# Interface edits in a nanobody against a MerR family regulator

The target was a MerR family transcriptional regulator from Actinomycetes.

Target sequence: MTAHELTIGEVADRFGLPTHVLRHWEAEGLLRPDRTASTHRRYGTDDLYRIASILNAKEAGLSLPDIRALLTATDPVSRKEVLARQRRLLAERLARTTAALRLVEGAIECTHEDITTCPNYRARVDLRLRESAHVTG

Starting nanobody, numbered sequentially: EVQLVESGGGLVQPGGSLRLSCAASGYRTRKSTVGWYRQAPGKGREFVAAINFNDKIKYADSVKGRFTISRDNSKNTVYLQMNSLRAEDTAVYYCAAFFFDALLLDYWGQGTQVTVSS

This is the structural model for those sequences.
């Protein structure tokens, strides 16, 4: 009962993925399902865990080559280096997104009819102009 | 629970051979990277050999040609055949399994002593 293996179609349905994505991941070396004597793919519990982990890694912005590197690494230091690089990229994106959110929030909260006269908007424009002068200077 | 148990260590003369075993429970070794690492007294732990879930094998330069890693899926065991042993191969040998996930879980055995002395 508990050792039930799934077909590619059952796995695709379970994860909301097209079957060609699962075949692509196998071709890229991310999956290695067992095969029946008739060469049909069979996915066990370890394969389902792997698929879920790939999806989580993709949501975190890791490329398929990065995911392959994590799967095949031979030491814990090299694995953590891949993740540390991604952590830095995500932190930079978070900072940019946070700044953009503050700009939008200021615009929404402004009581002026013309947003370009709002102090928060003007301050953001002035800051950007000062930053561009340092880059060119 | 994932457990790795090493065996097969011992005392051997230079030029001799030993076969180490890493018996795994709680997961299938064909689904992870499993490797051998060693630590000599007063030194850091160093890579020896690994086999990944695609059966691709990597060796440290210092053991290439002398050591062979293999996996027996029916016994859920990874082996390290060590031939032409040298005094500098003396160390505690550890088996480790590296799992892919957001936590990068890794499991280590308790180690088995290999001593090469003339």
């Amino acid at each position: 009962m508990t050792a039930h293996e799934l077909t590619i179609g059952e796995v695709a349905d379970r994860f909301g993925l097209p079957t060609h994505v699962l075949r692509h991941w196998e071709a890229e070396g991310l999956l290695r399902p067992d095969r029946t004597a008739s060469t049909h793919r069979r996915y066990g519990t370890d394969d389902l865990y792997r698929i879920a982990s790939i999806l989580n890694a993709k949501e975190a912005g890791l490329s398929l080559p990065d995911i392959r590197a994590l799967l095949t690494a031979t030491d814990p230091v090299s694995r953590k280096e891949v993740l540390a690089r991604q952590r830095r990229l995500l932190a930079e994106r978070l900072a940019r997104t946070t700044a953009a959110l503050r700009l939008v929030e200021g615009a929404i909260e402004c009581t002026h009819e013309d947003i370009t006269t709002c102090p928060n908007y003007r301050a953001r424009v002035d800051l950007r102009l000062r930053e561009s002068a340092h880059v060119t200077g | 629970e994932v457990q790795l148990v090493e065996s097969g260590g011992g005392l051997v003369q230079p030029g001799g051979s030993l076969r180490l075993s890493c018996a795994a429970s709680g997961y299938r070794t064909r689904k992870s990277t499993v490797g051998w690492y060693r630590q000599a007294p007063g030194k850091g732990r160093e890579f020896v050999a690994a086999i990944n879930f695609n059966d691709k094998i990597k060796y440290a330069d210092s053991v290439k040609g002398r050591f062979t890693i293999s996996r027996d899926n029916s016994k859920n065991t990874v082996y390290l055949q060590m031939n032409s042993l040298r005094a500098e191969d003396t160390a505690v040998y550890y088996c480790a399994a590296f799992f892919f996930d957001a936590l990068l879980l890794d499991y280590w055995g308790q180690g088995t002593q290999v001593t090469v002395s003339s």

All structures and outcomes here are computed predictions, with no binding measurements behind them.

## CDR3 and the target helices

The first edit, L103F, changed a binder leucine that had no stable contact with the target. It was predicted to be inconsequential, and the starting design remained the running best. The phenylalanine also found no lasting partner, although binder D106 gained a salt bridge to target R79.

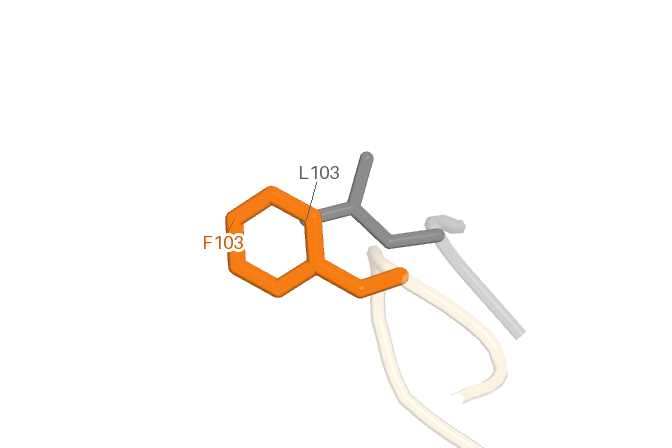
L103F, with the old side chain gray and the new one orange; target residues, blue in close-ups, are too distant to appear. Here and below, any dashes link polar atoms that lie close in one sampled model; a bond that most other predictions lack is treated as absent in the text.

A50S and F100I replaced an alanine lying against target T74 and a phenylalanine seated in a largely hydrophobic patch of target S53, I54, A57, I67, L70 and L71. Carrying both, the nanobody was predicted to be a far weaker binder than the running best. It could not be placed reliably. Isoleucine may have fitted the patch poorly, but neither edit was tested alone.

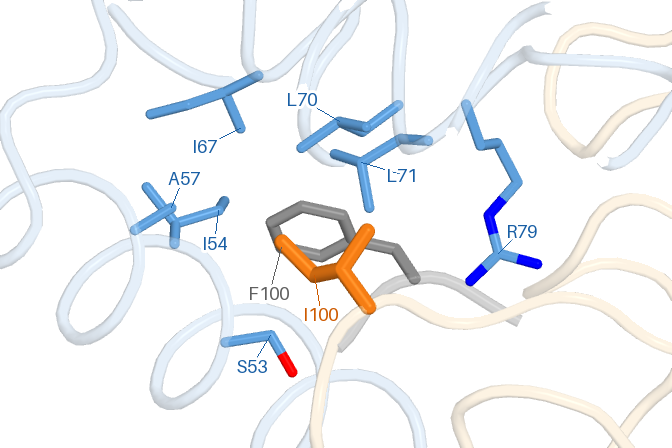
F100I beside target S53, I54, A57, I67, L70 and L71.

The next variant combined K31R, A50V, F99M and D101K. Binder K31 had formed a salt bridge with target D47, A50 had touched target T74, the F99 backbone had hydrogen-bonded to target R79, and D101 had grazed target Y49 and S53. The modelled effect was to reduce binding greatly. No dependable complex emerged to show which edit was responsible.

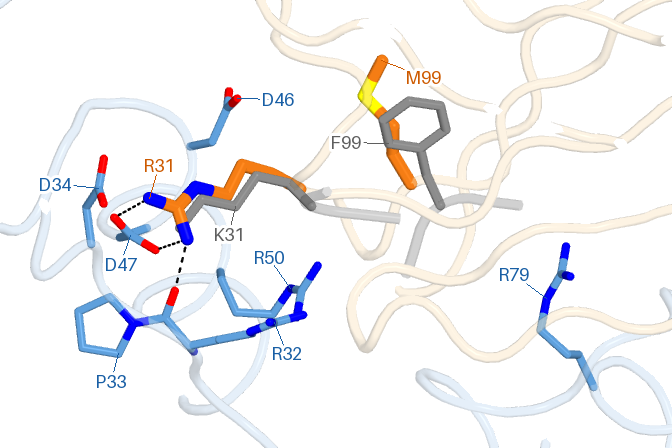
K31R and F99M with target R32, D34, D46, D47, R50 and R79.

F100L and L104M changed the ring in the hydrophobic patch and a leucine contacting target R79 and L83. After these edits, the binder was expected to lose affinity. Its position was uncertain, but a second setback with an aliphatic residue at 100 suggested that this loop arrangement needed the ring to fill the patch.

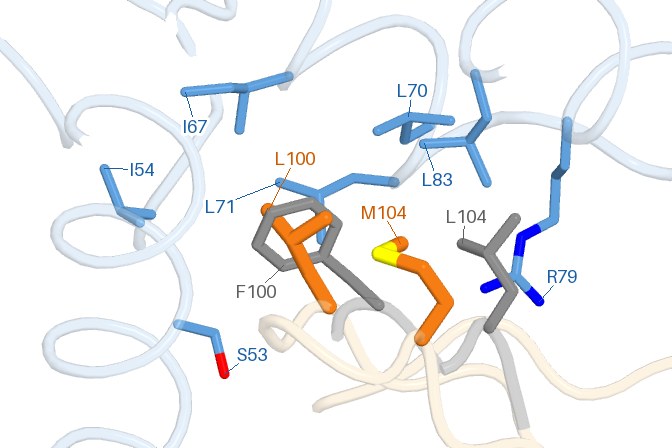
F100L and L104M with target I54, I67, L70, L71, R79 and L83.

F98M removed a ring resting on target T74, D75, P76 and R79. By prediction, it made the nanobody bind worse. No trustworthy geometry was obtained; flexible methionine may have been a poor substitute for a rigid, flat surface.

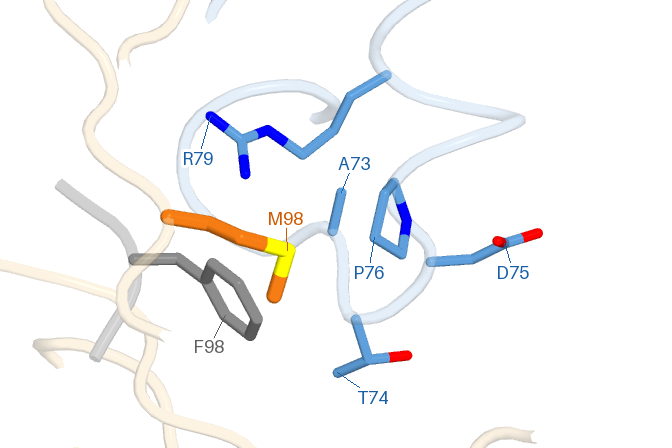
F98M near target A73, T74, D75, P76 and R79.

N54L, F100Y, A102V and D106F came together. Binder N54 had hydrogen-bonded to the backbone of target G29, F100 had filled the hydrophobic patch, A102 had lacked a stable partner, and D106 had brushed target P76 and R79. The variant was predicted to be beneficial and became the running best.

In the new model, binder V102 occupied the patch, its backbone hydrogen-bonding to target S53 and R79, while Y100 moved to target Y49 and R50. Binder L54 lay against target R32, and F106 against target P76. The rearrangement plausibly helped by keeping the patch covered while engaging adjacent surface, though no single edit could be credited.

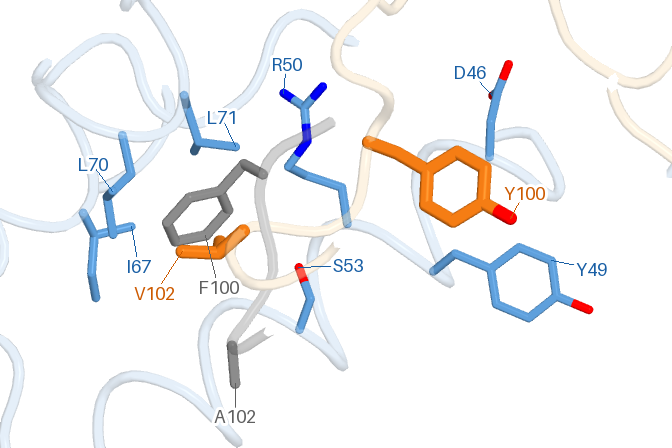
F100Y and A102V, with the old binder laid onto the new pose, beside target Y49, R50, S53, I67, L70 and L71.

## CDR1, CDR2 and the flanks of CDR3

F53N and F99M replaced a CDR2 ring nestled against target L30, L31, R32 and L71 and a CDR3 ring that only skimmed target R50. With this pair, the nanobody was expected to be a much weaker binder than the running best. No reliable binding mode was found. Small, polar asparagine probably suited the target leucines poorly, although F99M may have contributed.

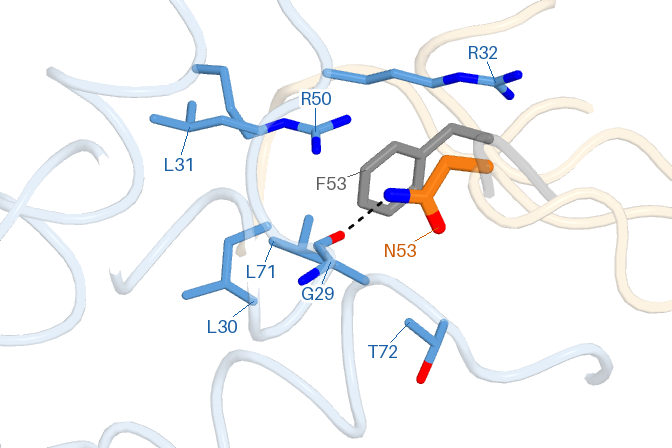
F53N among target L30, L31, R32 and L71.

R30P and L54G removed an arginine paired with target D34 and a leucine touching target R32. Their computed effect was to reduce binding sharply. The complex was too uncertain to inspect, but the loss of charge and packing, or the altered backbone preferences of proline and glycine, could have accounted for it.

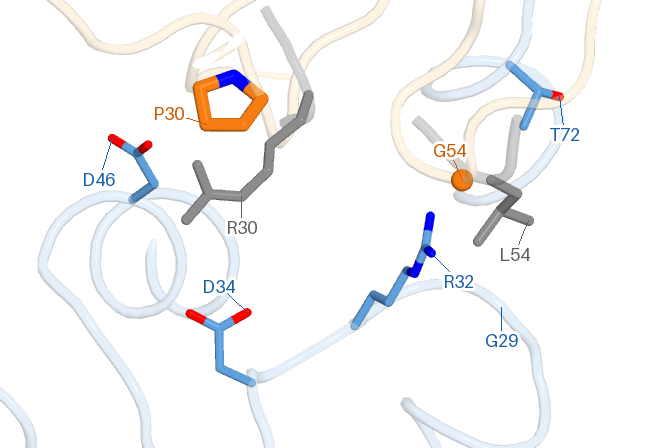
L54G and R30P with target G29, R32, D34, D46 and T72.

T33N was paired with L103F. Binder T33 had made only glancing contact with target L71 through T74, as had L103 with target L62, R79 and L83. After these edits, the binder showed a large predicted gain in affinity and became the running best.

Binder N33 hydrogen-bonded to the backbone of target L71 and A73 and touched target T72, a setting suited to an amide. Binder F103 settled against target N56, A57, L62 and L83. L103F had been neutral earlier, so the intervening CDR3 rearrangement probably brought this surface within reach. Its share of the gain could not be separated from that of T33N.

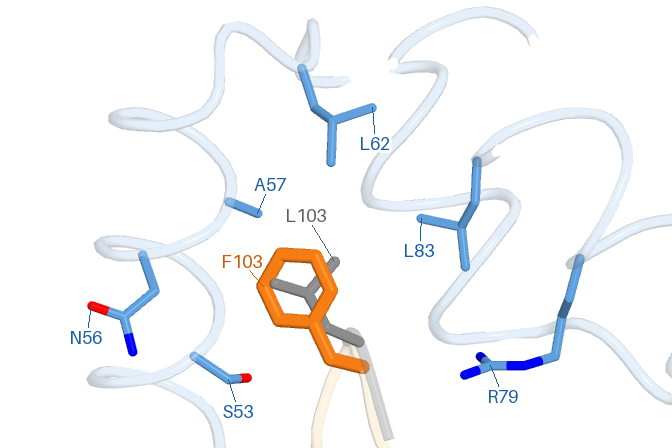
L103F with target N56, A57, L62 and L83.

L54F enlarged a residue now lying against target G29 and R32. According to the model, it made the nanobody bind far worse. The ring kept both partners, but binder F53 lost target L31, and binder F98 lost target D75 and P76. The extra bulk may have unseated the neighbouring ring, though the contacts did not fully explain so large a drop.

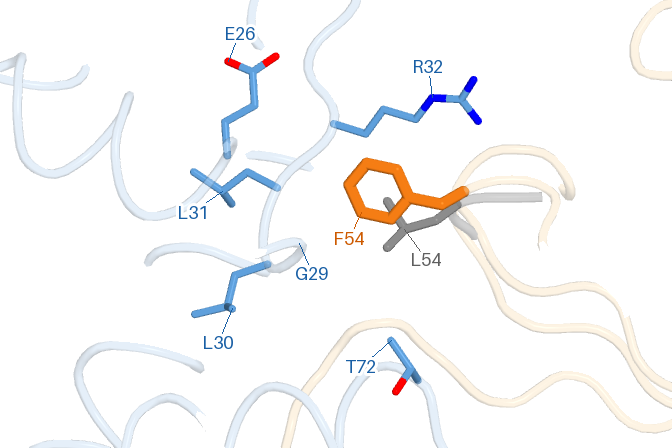
L54F near target E26, G29, L30, L31 and R32.

D55S and L104M changed an aspartate salt-bridged to target R32 and a leucine whose backbone hydrogen-bonded to target R79. The variant was computed to be inconsequential and was not carried forward. The salt bridge vanished and the backbone bond remained. Binder F98 shifted from target T74, D75 and P76 toward L71, and the binder F99 backbone bonded to target R50. The salt bridge thus appeared dispensable, or at least replaceable.

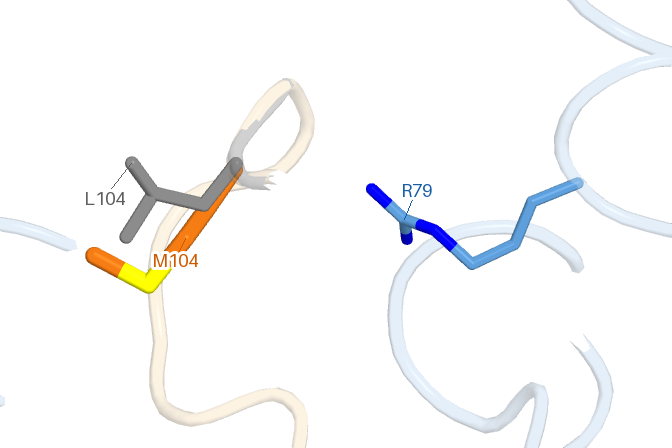
L104M beside target R79.

F53L and D101S altered a ring surrounded by target L30, L31, R32, R50, L71 and T72 and an aspartate touching target S53. Carrying them, the nanobody was predicted to be a far weaker binder than the running best. Its placement was unresolved. Hydrophobicity alone may not have sufficed at binder position 53, although D101S confounded that reading.

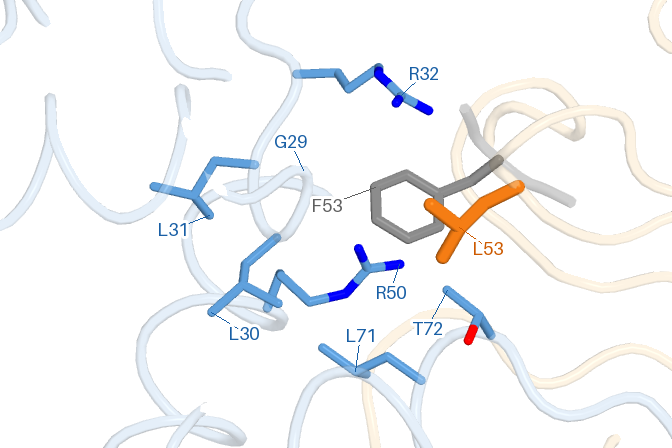
F53L among target L30, L31, R32, R50, L71 and T72.

## The surfaces around target R32 and R79

D55P and F98Y changed the salt-bridge partner of target R32 and the ring on target T74, D75, P76 and R79. What they did to modelled binding was reduce it greatly. Binder Y98 hydrogen-bonded to the backbone of target L70 through A73, but P55 scarcely reached target R32. Binder F53 lost its backbone bond to that arginine, and L54 traded packing against it for a backbone bond. Proline may have distorted CDR2, or burying the tyrosine hydroxyl may have cost more than its bonds returned.

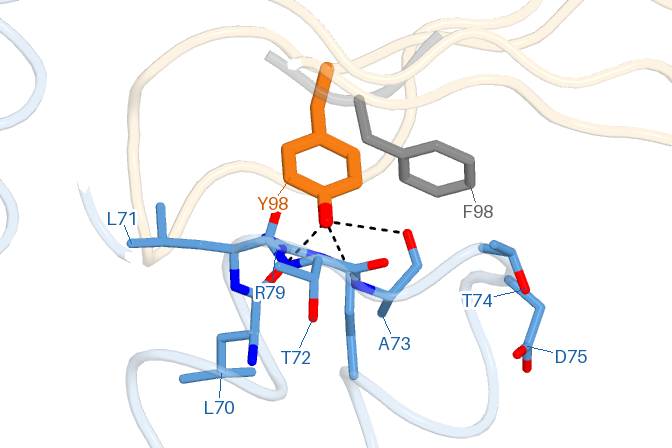
F98Y with target L70, L71, T72, A73 and R79.

D55G, F99P, D101E and F103S were made together. Binder D55 had paired with target R32, F99 had grazed target R50, D101 had touched target S53, and F103 had covered target N56, A57, L62 and L83. After the edits, a loss in affinity was predicted. Binder G55 and P99 had no stable partners, E101 made only marginal contact, and S103 offered just a backbone bond to target R79. Binder V102 also lost its bond to target S53 and its contact with target A57. Reduced hydrophobic coverage was a likely contributor.

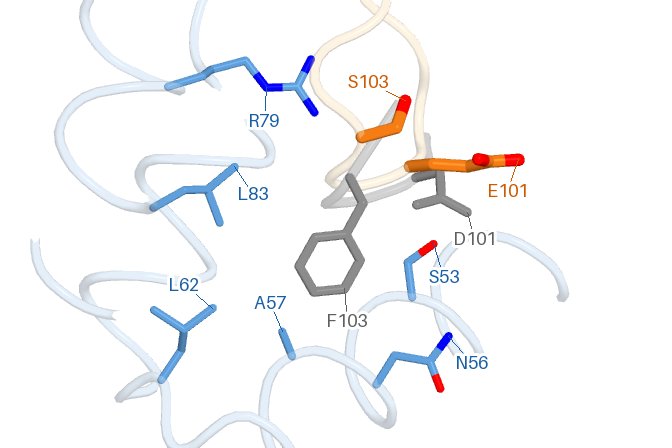
F103S and D101E with target S53, N56, A57, L62, R79 and L83.

F53T alone replaced the ring among target L30, L31, R32, R50, L71 and T72. The calculation had it making the nanobody bind far worse. No credible complex was obtained. With no accompanying edit, this was the clearest sign that the site favored a large nonpolar surface, which threonine could not supply.

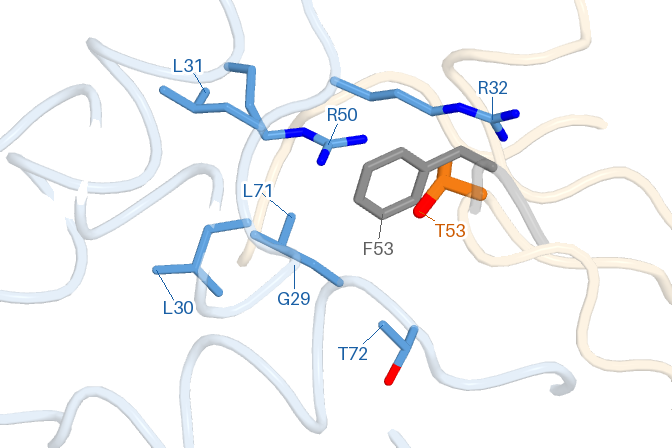
F53T among target L30, L31, R32, R50, L71 and T72.

Another variant carried A50L, D55E, F98D and F106E. Binder A50 had touched target T74, D55 had paired with target R32, and both rings had met target P76, with F98 also reaching target T74, D75 and R79. The combination was predicted to be detrimental. Binder L50 still touched target T74 and D98 formed a salt bridge with target R79, but neither glutamate held a contact, and binder N33 lost target T72 and A73. The new charge pair apparently did not repay these losses.

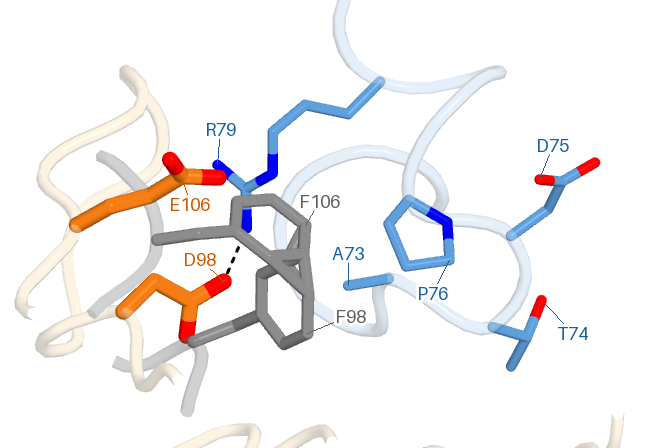
F98D and F106E with target T74, D75, P76 and R79.

L104G removed the side chain of a residue whose only stable contact was a backbone hydrogen bond to target R79. After this edit, the binder showed a predicted gain in affinity and became the running best. The bond persisted, and binder F98 moved from target T74, D75 and P76 toward L71. That shift had also occurred in the neutral D55S and L104M variant, so it did not explain the gain by itself. Glycine may have let the loop settle with less strain.

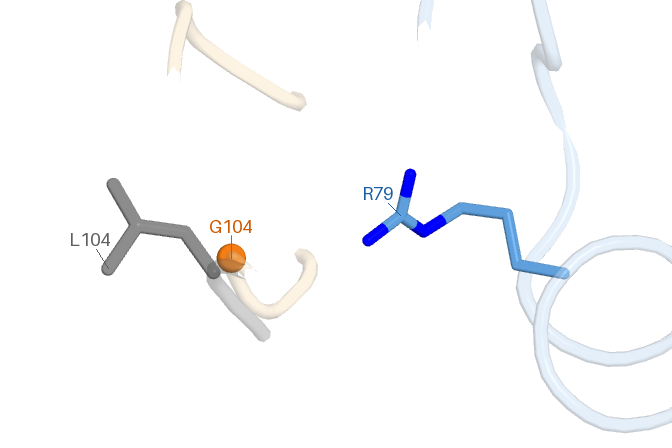
L104G beside target R79.

## The assembled interface

The best design overall carried T33N, N54L, F100Y, A102V, L103F, L104G and D106F, and was predicted to bind far better than the start.

Final sequence: EVQLVESGGGLVQPGGSLRLSCAASGYRTRKSNVGWYRQAPGKGREFVAAINFLDKIKYADSVKGRFTISRDNSKNTVYLQMNSLRAEDTAVYYCAAFFYDVFGLFYWGQGTQVTVSS

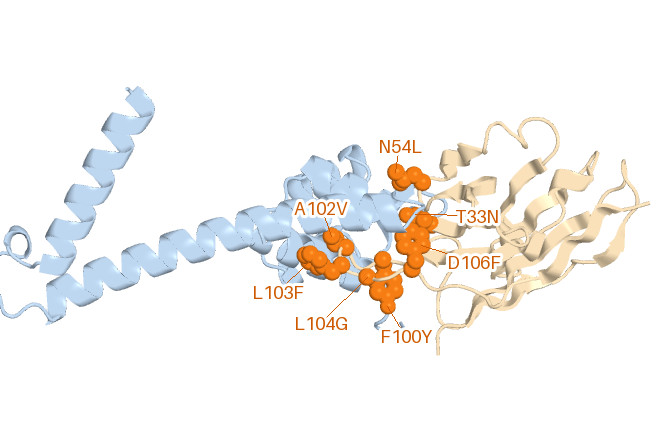
The final complex, with the target pale blue, the binder pale orange and side chains that differ from the start as orange spheres.

The predictions favored phenylalanine at binder positions 53, against target L30, L31 and L71, and 98, beside target R79. Single edits supported both, along with leucine over phenylalanine at binder position 54 and glycine over leucine at 104.

Support for other positions came from combined edits. These favored binder V102 in the hydrophobic patch, flanked by aromatic Y100, F103 and F106, and an N33 amide bonding to the target backbone. The basic binder residues R28, R30 and K31 complemented the acidic cluster of target D34, D46 and D47, though none was tested alone.

The predictions disfavored shrinking the rings at binder positions 53 and 98, or the ring at 100 while it occupied the patch. Every variant introducing a loop proline also fared worse, always alongside other edits. New hydrogen bonds or a salt bridge at binder position 98 did not rescue the variants carrying them, suggesting that well-fitted nonpolar packing mattered more there.